The target is an AlpA family phage regulatory protein from Pseudomonas. The site in question is a patch of its helices and neighboring loops, with strand residues at the edge, and the binder is an antibody Fv.

Target sequence: MNHSTNAPIVFLALPEVKRRTGMGTTYIYTEMNAGRFPKAVRVGKRATRWIEAEVDHWCQQRIDASRPMEPEEQAA

Starting binder: VH: EVQLVESGGGLVQPGGSLRLSCAASGFTSDAPMLHWVRQAPGKGLEWVAYILPSVGYTDYADSVKGRFTISADTSKNTAYLQMNSLRAEDTAVYYCARIDFVGPKGDVFGLDYWGQGTLVTVSS VL: DIQMTQSPSSLSASVGDRVTITCRASQDIRRGLAWYQQKPGKAPKLLIYSASSLQSGVPSRFSGSGSGTDFTLTISSLQPEDFATYYCQQMFVDPLTFGQGTKVEIK

Folding the sequences together gives this model.
């Protein structure tokens, strides 16, 4: 059996992205266009999704920015 | 020349209906977000609704939910606001406004394009 | 809903004055704020987007600052064409609420 560490790719629709980020539609689309939020992928004619891992990584970046690391760690 | 032109305003009785149009011209972007914003006489601005036509997402202010429907025909570069069950408090100038998510700035929180407005008067 | 409160509701100023208008959000809206100018009988005009970025074609005497809940629009040296009503709008979550407006009048 293959013991891959790769999880399946999970796609999120806009309602779930809103729930996880607390952002509205206009804000999400503006941040995407500005390169500050993960770009959506088109999975159908009107089916746009976000990759869960990318959204979660973005969320983690916001958490890290709010919780400064100790100076010793920041020197790395 | 980039332009938004509203039409369809007028006088209507309470409980009546009107359909507003917003025709866009001169835009090169294919990923707009279209908004309706209204202003009652002598009052401030009130956001009404938006549509993101590329994916069909819409939302509405609570004051108009269930009565107003926003739609778009991308082949005509036109957005619509169907207004039903109109009330006196819906009397306002209705503006069409637009954000383009693929514009040269890349970073816009703001309605950068506006039409001239169309007056809707709801009066018996 | 996020309430947007502008201060002051109106002010009188002279040409050349430094004018400051504030906008407070009832909750954190990050940088999701825009400032608009409106003259009577005209559509609003975008001045400042993303809280602090100057819209193309807007004179550099206009500036915006702030993030989170407290935002400021500043006109460094008021000009005759700046007498208008100014609005903030949050674009962080639906509904995309406006402040009540600030009328800037000639003294």
């Amino acid at each position: 059996m293959n013991h891959s560490t790769n999880a399946p790719i999970v796609f999120l629709a806009l309602p779930e992205v809103k729930r996880r980020t607390g952002m509205g539609t206009t804000y999400i689309y503006t941040e995407m266009n500005a390169g500050r939020f993960p770009k959506a992928v088109r999975v159908g004619k009107r089916a746009t999704r976000w990759i869960e891992a990318e959204v979660d990584h973005w969320c983690q970046q916001r958490i890290d920015a709010s919780r400064p690391m100790e100076p010793e760690e920041q020197a790395a | 020349e980039v332009q938004l032109v509203e039409s369809g305003g007028g006088l209507v009785q309470p409980g009546g209906s009107l359909r507003l149009s917003c025709a866009a011209s001169g835009f090169t972007s294919d990923a707009p977000m279209l908004h309706w914003v209204r202003q009652a006489p002598g009052k401030g601005l009130e956001w009404v609704a938006y549509i993101l036509p590329s994916v069909g997402y819409t939302d509405y202010a609570d004051s108009v939910k269930g009565r107003f429907t926003i739609s778009a025909d991308t082949s005509k570069n036109t957005a619509y606001l169907q207004m039903n069950s109109l009330r006196a408090e819906d009397t306002a100038v209705y503006y069409c406004a637009r954000i383009d998510f693929v514009g040269p700035k890349g970073d816009v929180f703001g309605l950068d394009y506006w039409g001239q407005g169309t007056l809707v008067t709801v009066s018996s | 809903d996020i309430q947007m409160t502008q201060s002051p509701s109106s002010l009188s100023a002279s040409v050349g004055d430094r004018v400051t208008i504030t906008c407070r959000a009832s909750q954190d809206i990050r940088r999701g704020l825009a400032w608009y100018q409106q003259k009577p009988g005209k559509a609003p005009k975008l001045l400042i987007y993303s809280a602090s970025s100057l819209q193309s074609g807007v004179p550099s005497r206009f500036s915006g600052s702030g993030s989170g809940t407290d935002f400021t629009l500043t006109i460094s040296s008021l000009q005759p064409e700046d007498f208008a009503t100014y609005y903030c709008q949050q674009m962080f979550v639906d509904p995309l609420t406006f402040g009540q407006g600030t009328k800037v009048e000639i003294k």

All structures and binding outcomes here come from computed models of the complex, not from measurements. Numbering is sequential along each chain and follows no antibody scheme. Binder residues are marked heavy or light, and unmarked residues are the target's.

At the start, heavy Met33 and heavy Tyr50 meet Thr25, heavy Leu52 and heavy Phe101 lie against Tyr29, and heavy Tyr57 covers Leu14. Light CDR3 reaches Met23, Gly24, Thr26 and Tyr27. This design is the first running best, and each mutant is built on the running best of the moment.

Problem: Is the mutant with heavy V102T and light F92Y a stronger or weaker binder than the running best?

Solution: Neither; it is predicted to be about on par, and is set aside. Heavy Val102 only grazes Asn33, and threonine finds no steady partner. Light Tyr92 keeps the phenylalanine's packing against Met23 and Tyr27 and its backbone hydrogen bond with Gly24.

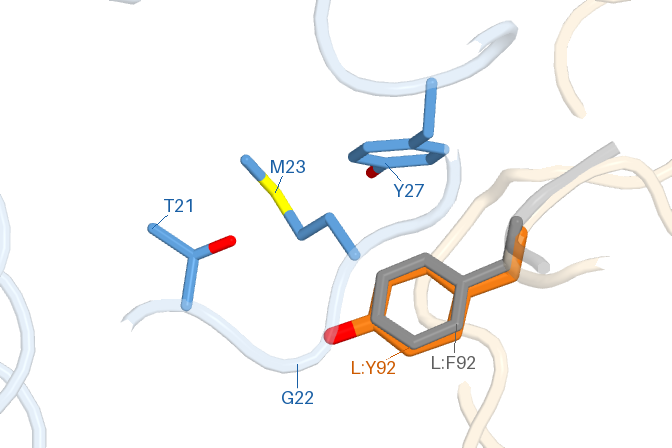
Light F92Y, with the old side chain gray, the new one orange, and target Thr21, Gly22, Met23 and Tyr27 blue. In every panel, a dashed line is a polar contact in that particular model; only those that persist from model to model count as bonds in the text.

Problem: Say heavy P104E and light M91Y go into the binder. Gain, loss, or no real change in binding?

Solution: A predicted gain, and both are carried forward. Light Met91 touches only Thr26, whereas tyrosine spans Thr26, Tyr27 and Thr30 and forms a backbone hydrogen bond with Tyr27. Nearby, light Asp94 engages Gly24 and the Thr25 backbone, while light Val93 leaves Met23. Heavy position 104 has no steady contact either way, so the broad ring is the likelier cause, though it is not tested alone.

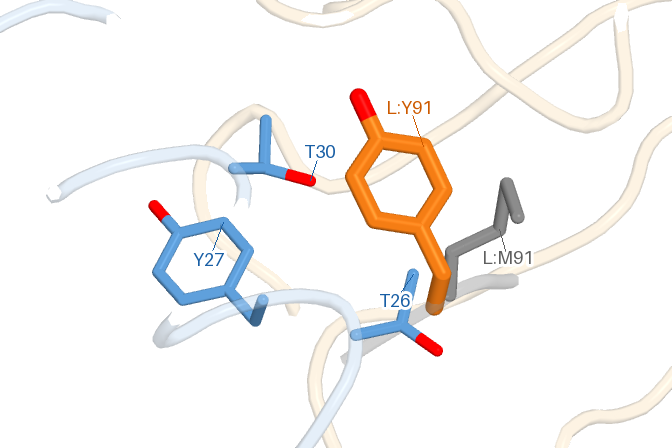
Light M91Y beside target Thr26, Tyr27 and Thr30.

Problem: Does light F92Y on its own make this a weaker binder?

Solution: Not weaker, just equivalent in the prediction, so phenylalanine stays. Either ring rests on Met23 and Tyr27 with the backbone bond to Gly24 intact. The added hydroxyl appears to contribute nothing.

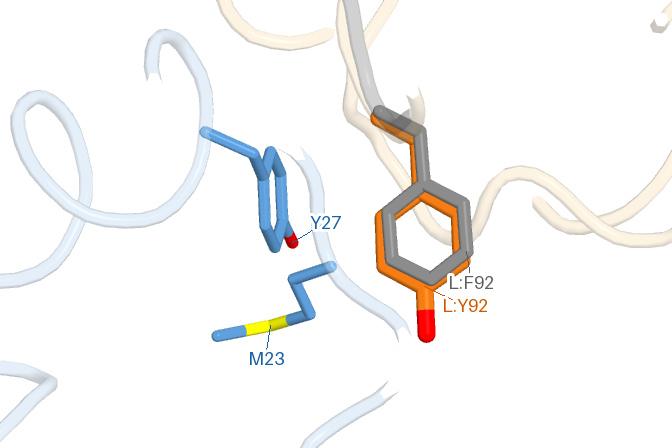
Light F92Y beside target Met23 and Tyr27.

Problem: Does heavy S54D compromise recognition of the target?

Solution: No, predicted recognition is unaffected, and the running best stands. This CDR2 serine brushes Arg46, and aspartate brushes both Arg42 and Arg46. The charges are complementary, but no salt bridge forms in this model.

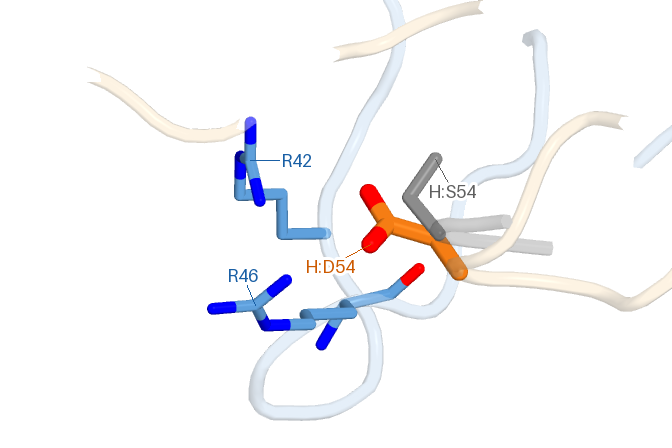
Heavy S54D near target Arg42 and Arg46.

Problem: Is the mutant with heavy S54D and heavy F109S stronger or weaker than the running best?

Solution: Stronger, by prediction, and both substitutions are kept. Heavy Phe109, in CDR3, has by now lost its starting contacts, while the smaller serine settles against Thr30. Heavy Asp59 also gains a salt bridge to Lys18. Heavy Asp54 merely skims Arg46 and is neutral alone, which points to the serine as the useful change.

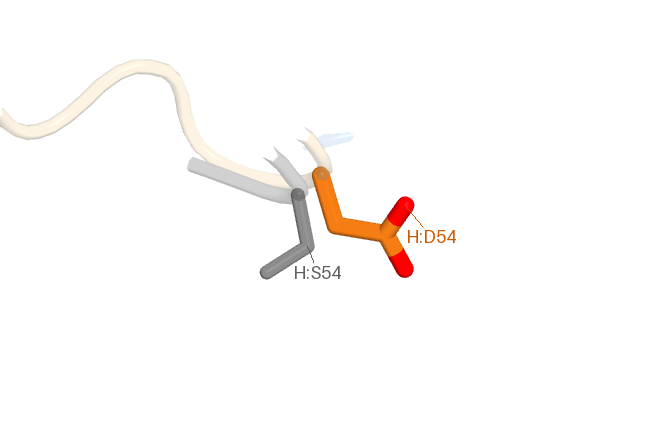
Heavy S54D, with no target residue close enough to draw.

Problem: Suppose the binder receives heavy Y57L and light D94Y. Gain, loss, or no real change?

Solution: A large predicted loss, and neither is kept. Heavy Tyr57 lies on Leu14 and Pro15. Light Asp94 pairs with Lys18, sits against Gly24 and hydrogen-bonds to the Thr25 backbone. The mutant cannot be placed reliably on the target, so its contacts are unknown, but it gives up both a broad packing surface and a charge partner for the lysine.

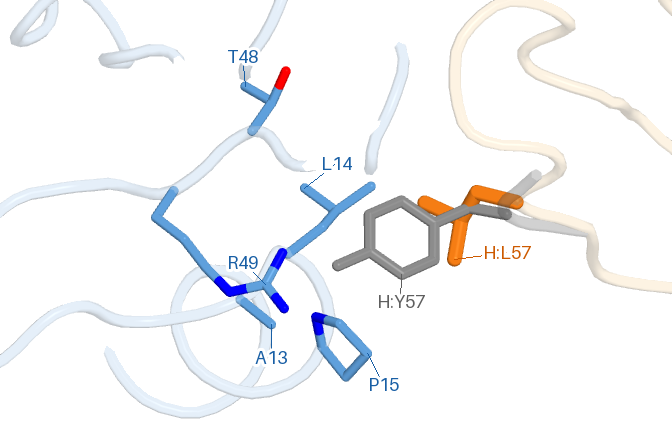
Heavy Y57L laid onto the earlier design's pose, with target Ala13, Leu14, Pro15, Thr48 and Arg49.

Problem: Would heavy Y57R with light G32S make this a weaker binder?

Solution: Yes, far weaker in the prediction, and both are dropped. Arginine still reaches Leu14 and Pro15, and light Ser32 meets Tyr27 more fully than glycine does. However, Lys18 loses its hydrogen bond to heavy Tyr50 and its salt bridge to heavy Asp59. A new positive charge near that lysine may be responsible, although the two substitutions are not separated.

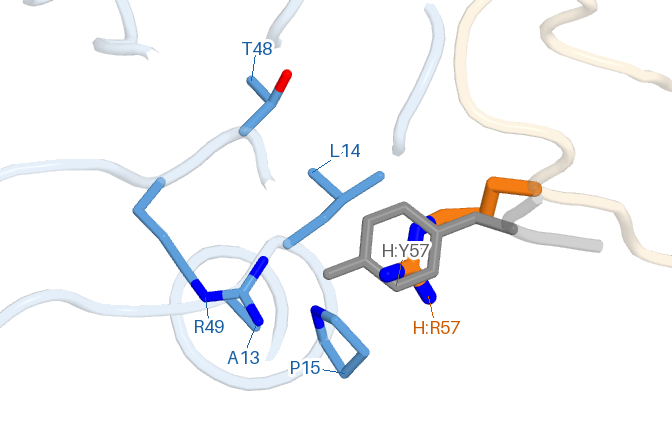
Heavy Y57R with target Ala13, Leu14, Pro15, Thr48 and Arg49.

Problem: Do heavy M33L and heavy G103R compromise recognition?

Solution: No, predicted recognition improves, and both join the running best. Leucine in CDR1 covers Thr25 and Thr26 just as methionine does, and heavy position 103 has no steady contact before or after. Elsewhere, heavy Pro32 replaces heavy Phe101 on Tyr29, and light Tyr91 replaces heavy Ser109 in packing on Thr30. These exchanges do not clearly explain the gain.

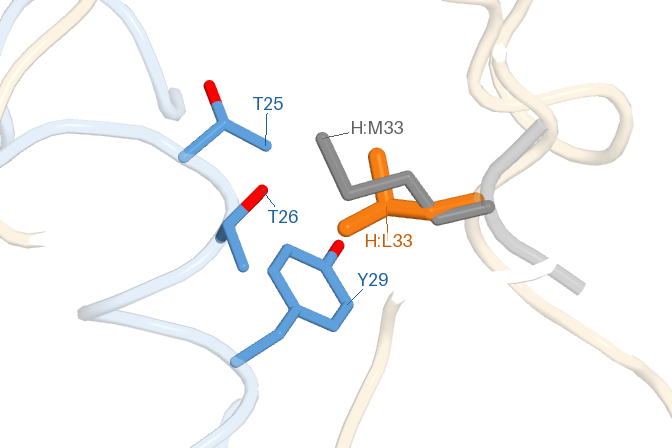
Heavy M33L beside target Thr25, Thr26 and Tyr29.

Problem: Is the mutant with heavy Y50V and light F92Y stronger or weaker than the running best?

Solution: Weaker, as modelled, so it is discarded. Heavy Tyr50, in CDR2, lies against Thr25 and hydrogen-bonds to both Thr25 and Lys18. Valine, short and without a hydroxyl, does none of this. Light F92Y again preserves its contacts and is neutral in earlier mutants, so the loss probably comes from heavy position 50.

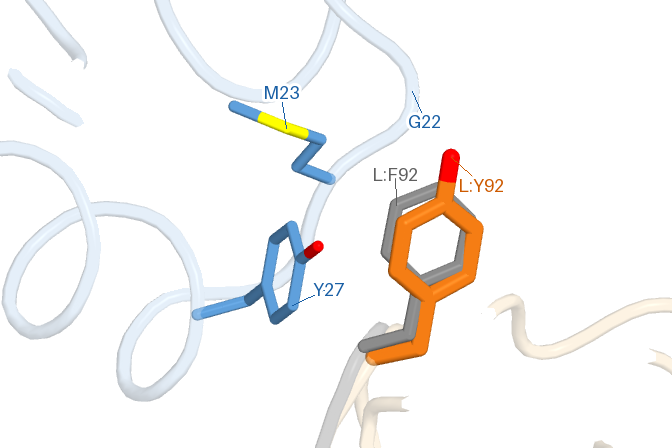
Light F92Y beside target Gly22, Met23 and Tyr27.

Problem: Say heavy D112Q is introduced. Gain, loss, or no real change in binding?

Solution: A computed gain, and it is carried forward. Neither side chain holds a steady target contact from this position at the base of CDR3. Heavy Phe101 gains packing on Tyr29 and Thr30, and heavy Val55 on Thr48, while heavy Pro32 leaves Tyr29 and light Tyr91 leaves Thr30. The effect seems indirect, perhaps through the way the loop sits.

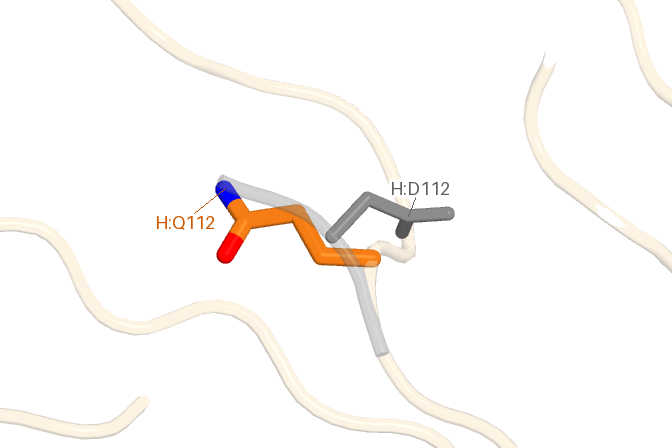
Heavy D112Q, with no target residue near enough to show.

Problem: Do heavy G106L and light R30L make this a weaker binder?

Solution: Yes, it is predicted to be weaker, and neither stays. Heavy Gly106 grazes Asn33, and leucine adds only a faint touch of Ala34. Light Leu30 rests on Tyr27, which arginine scarcely reaches. Among the contacts lost, though, is the salt bridge from heavy Asp107 to Arg36. Glycine's flexibility may help position its neighbor, but either substitution could be at fault.

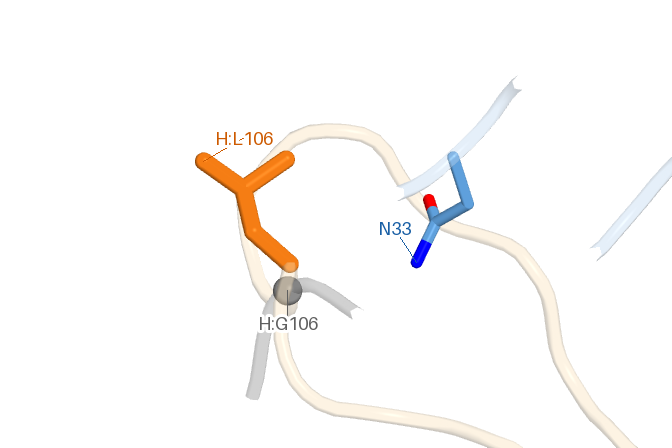
Heavy G106L near target Asn33.

Problem: Do heavy V55D and heavy S109V compromise recognition of the target?

Solution: Yes, predicted recognition suffers, and the running best is unchanged. Heavy position 55 trades packing on Thr48 for a hydrogen bond to it. Heavy Ser109 both touches and hydrogen-bonds to Thr30, whereas valine does neither, and the Arg36 salt bridge also goes. The missing hydroxyl and the cost of partly burying an aspartate are both plausible causes.

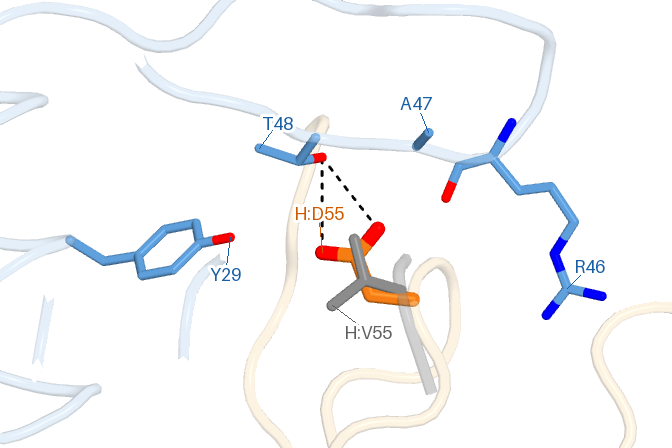
Heavy V55D with target Tyr29, Arg46, Ala47 and Thr48.

Problem: Is the mutant with light Y91F and light L96S stronger or weaker than the running best?

Solution: Weaker in the prediction, so both are left behind. Light Tyr91 covers Thr26 and Tyr27, but phenylalanine retains only Thr26. Light Leu96 skims Thr26, and serine loses even that. Heavy Ser109 also gives up its hydrogen bond to Thr30. The hydroxyl, the leucine's bulk, or both may help seat light CDR3 on the helix.

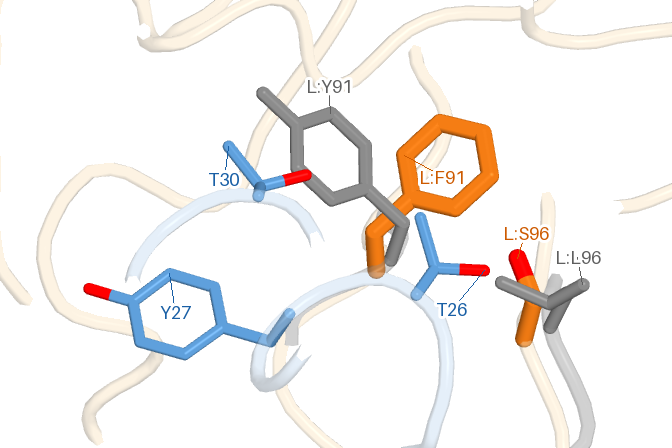
Light Y91F and light L96S beside target Thr26, Tyr27 and Thr30.

Problem: Suppose light Y91W is made alone. Gain, loss, or no real change?

Solution: A predicted loss, and tyrosine stays. Tryptophan keeps Thr26 and Tyr27, adding Thr30 and a backbone bond with Tyr27. Yet heavy Ser109 loses its hydrogen bond to Thr30, heavy Phe101 leaves Thr26, and heavy Val55 leaves Thr48. The larger ring seems to win its contacts at the heavy chain's expense.

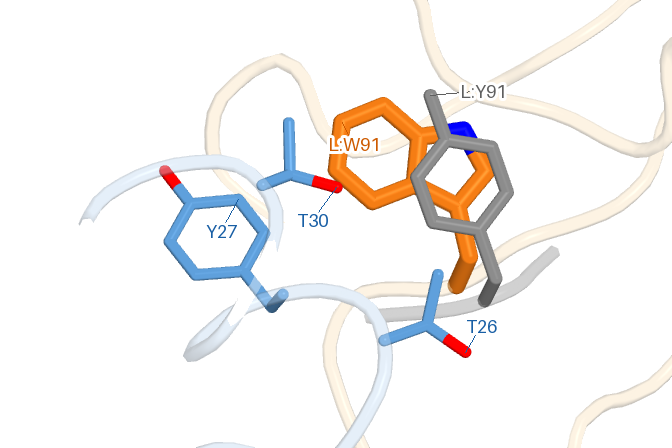
Light Y91W beside target Thr26, Tyr27 and Thr30.

Problem: Would heavy D59E with heavy F101N weaken binding?

Solution: Yes, modelled binding is weaker, and the pair is dropped. Glutamate forms a salt bridge with Lys18, which the shorter aspartate now hardly reaches. But heavy Phe101 spreads over Thr26, Tyr29 and Thr30 and bonds to Asn33 through its backbone, while asparagine only brushes Asn33. Losing that aromatic surface probably outweighs the new charge pair.

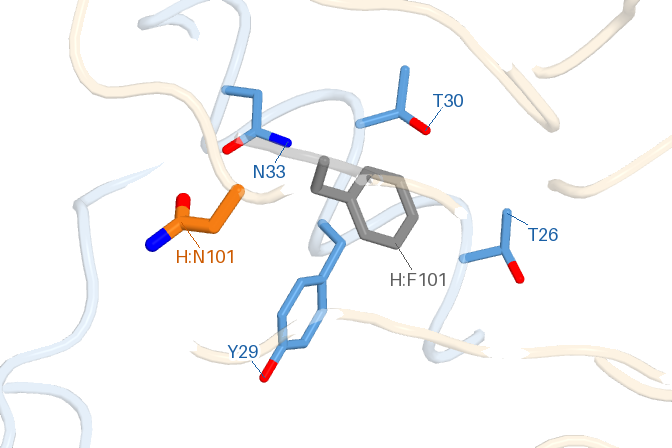
Heavy F101N with target Thr26, Tyr29, Thr30 and Asn33.

Problem: Does heavy L52N compromise recognition?

Solution: Yes, predicted recognition is severely compromised, and leucine is retained. This CDR2 leucine presses against Tyr29, while asparagine hydrogen-bonds to it instead. Despite some new contacts nearby, heavy Tyr50 loses its bond to Lys18 and heavy Phe101 leaves Thr26. Since the two side chains are similar in size, nonpolar character is likely what matters here.

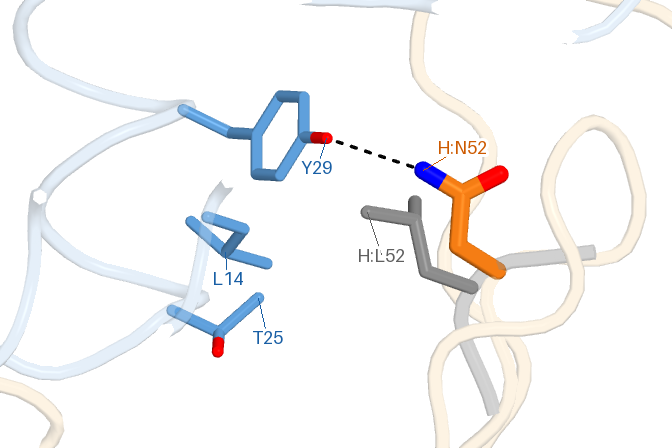
Heavy L52N with target Leu14, Thr25 and Tyr29.

Problem: Is the mutant with heavy V102P and light D94Y stronger or weaker than the running best?

Solution: Far weaker, by prediction, and it is rejected. Heavy Val102 only grazes Asn33, whereas light Asp94 holds Lys18, Gly24 and the Thr25 backbone. No trustworthy arrangement of the mutant complex emerges. Both mutants containing light D94Y end this way, which casts suspicion on it, though proline could also distort heavy CDR3.

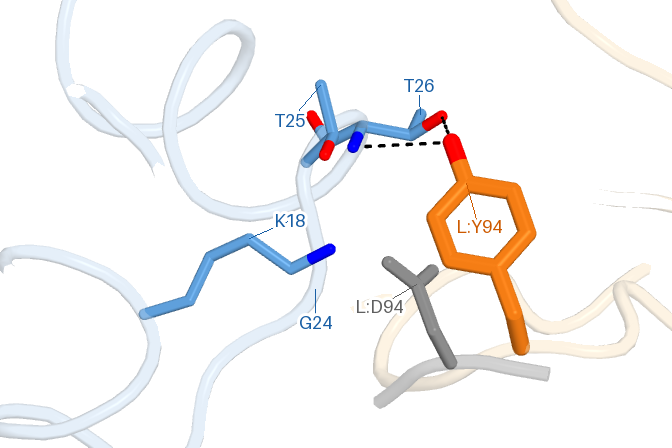
Light D94Y with target Lys18, Gly24, Thr25 and Thr26.

Problem: Say heavy S109L goes into the binder. Gain, loss, or no real change?

Solution: A large predicted loss, so serine remains. Leucine loses both the packing and the hydrogen bond at Thr30 and finds no steady replacement. The Arg36 salt bridge disappears too, as does the contact of heavy Phe101 with Thr26. Phenylalanine and valine also appear in poorer designs than serine, suggesting that this position suits a small polar side chain.

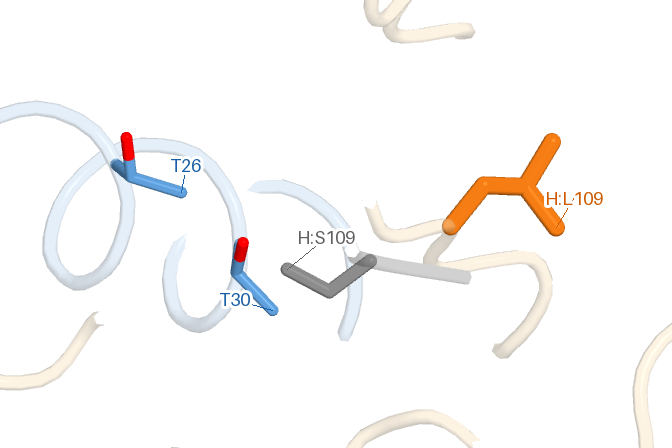
Heavy S109L near target Thr26 and Thr30.

The best design overall is the one completed by heavy D112Q. It also carries heavy M33L, S54D, G103R, P104E and F109S and light M91Y. It is predicted to bind far better than the start, with a confidently modelled interface.

Final binder: VH: EVQLVESGGGLVQPGGSLRLSCAASGFTSDAPLLHWVRQAPGKGLEWVAYILPDVGYTDYADSVKGRFTISADTSKNTAYLQMNSLRAEDTAVYYCARIDFVREKGDVSGLQYWGQGTLVTVSS VL: DIQMTQSPSSLSASVGDRVTITCRASQDIRRGLAWYQQKPGKAPKLLIYSASSLQSGVPSRFSGSGSGTDFTLTISSLQPEDFATYYCQQYFVDPLTFGQGTKVEIK

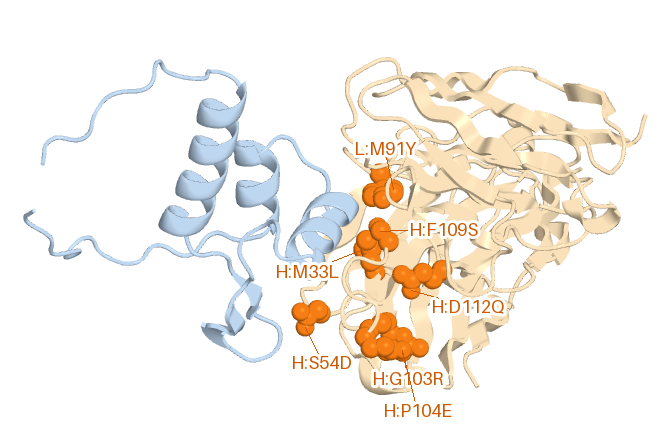
The whole final complex, with the target pale blue, the binder pale orange, and side chains that differ from the start as orange spheres.

The predictions favor aromatic and nonpolar cover around the target helix that begins at Thr25. That means phenylalanine at heavy 101, leucine at heavy 52 against Tyr29, tyrosine at light 91, and either phenylalanine or tyrosine at light 92. Heavy Leu33 adds packing on Thr25 and Thr26, and heavy Tyr57 extends the cover to Leu14 and Pro15.

They also favor well-placed polar groups: a small hydroxyl at heavy 109 for Thr30, and heavy Tyr50 and light Asp94 for Lys18 and Thr25. Heavy Asp107 pairs with Arg36, a bridge missing from several poorer mutants. Heavy Asp54 pairs with Arg42 in the final model, though it brings no predicted gain alone.

The predictions disfavor hydrophobic bulk at heavy 109, tryptophan at light 91 and asparagine at heavy 52. Paired substitutions also argue, less directly, against removing the rings at heavy 50, 57 and 101 or the acid at light 94. A new local contact can accompany weaker predicted binding, so each substitution is best judged by what happens across the whole interface.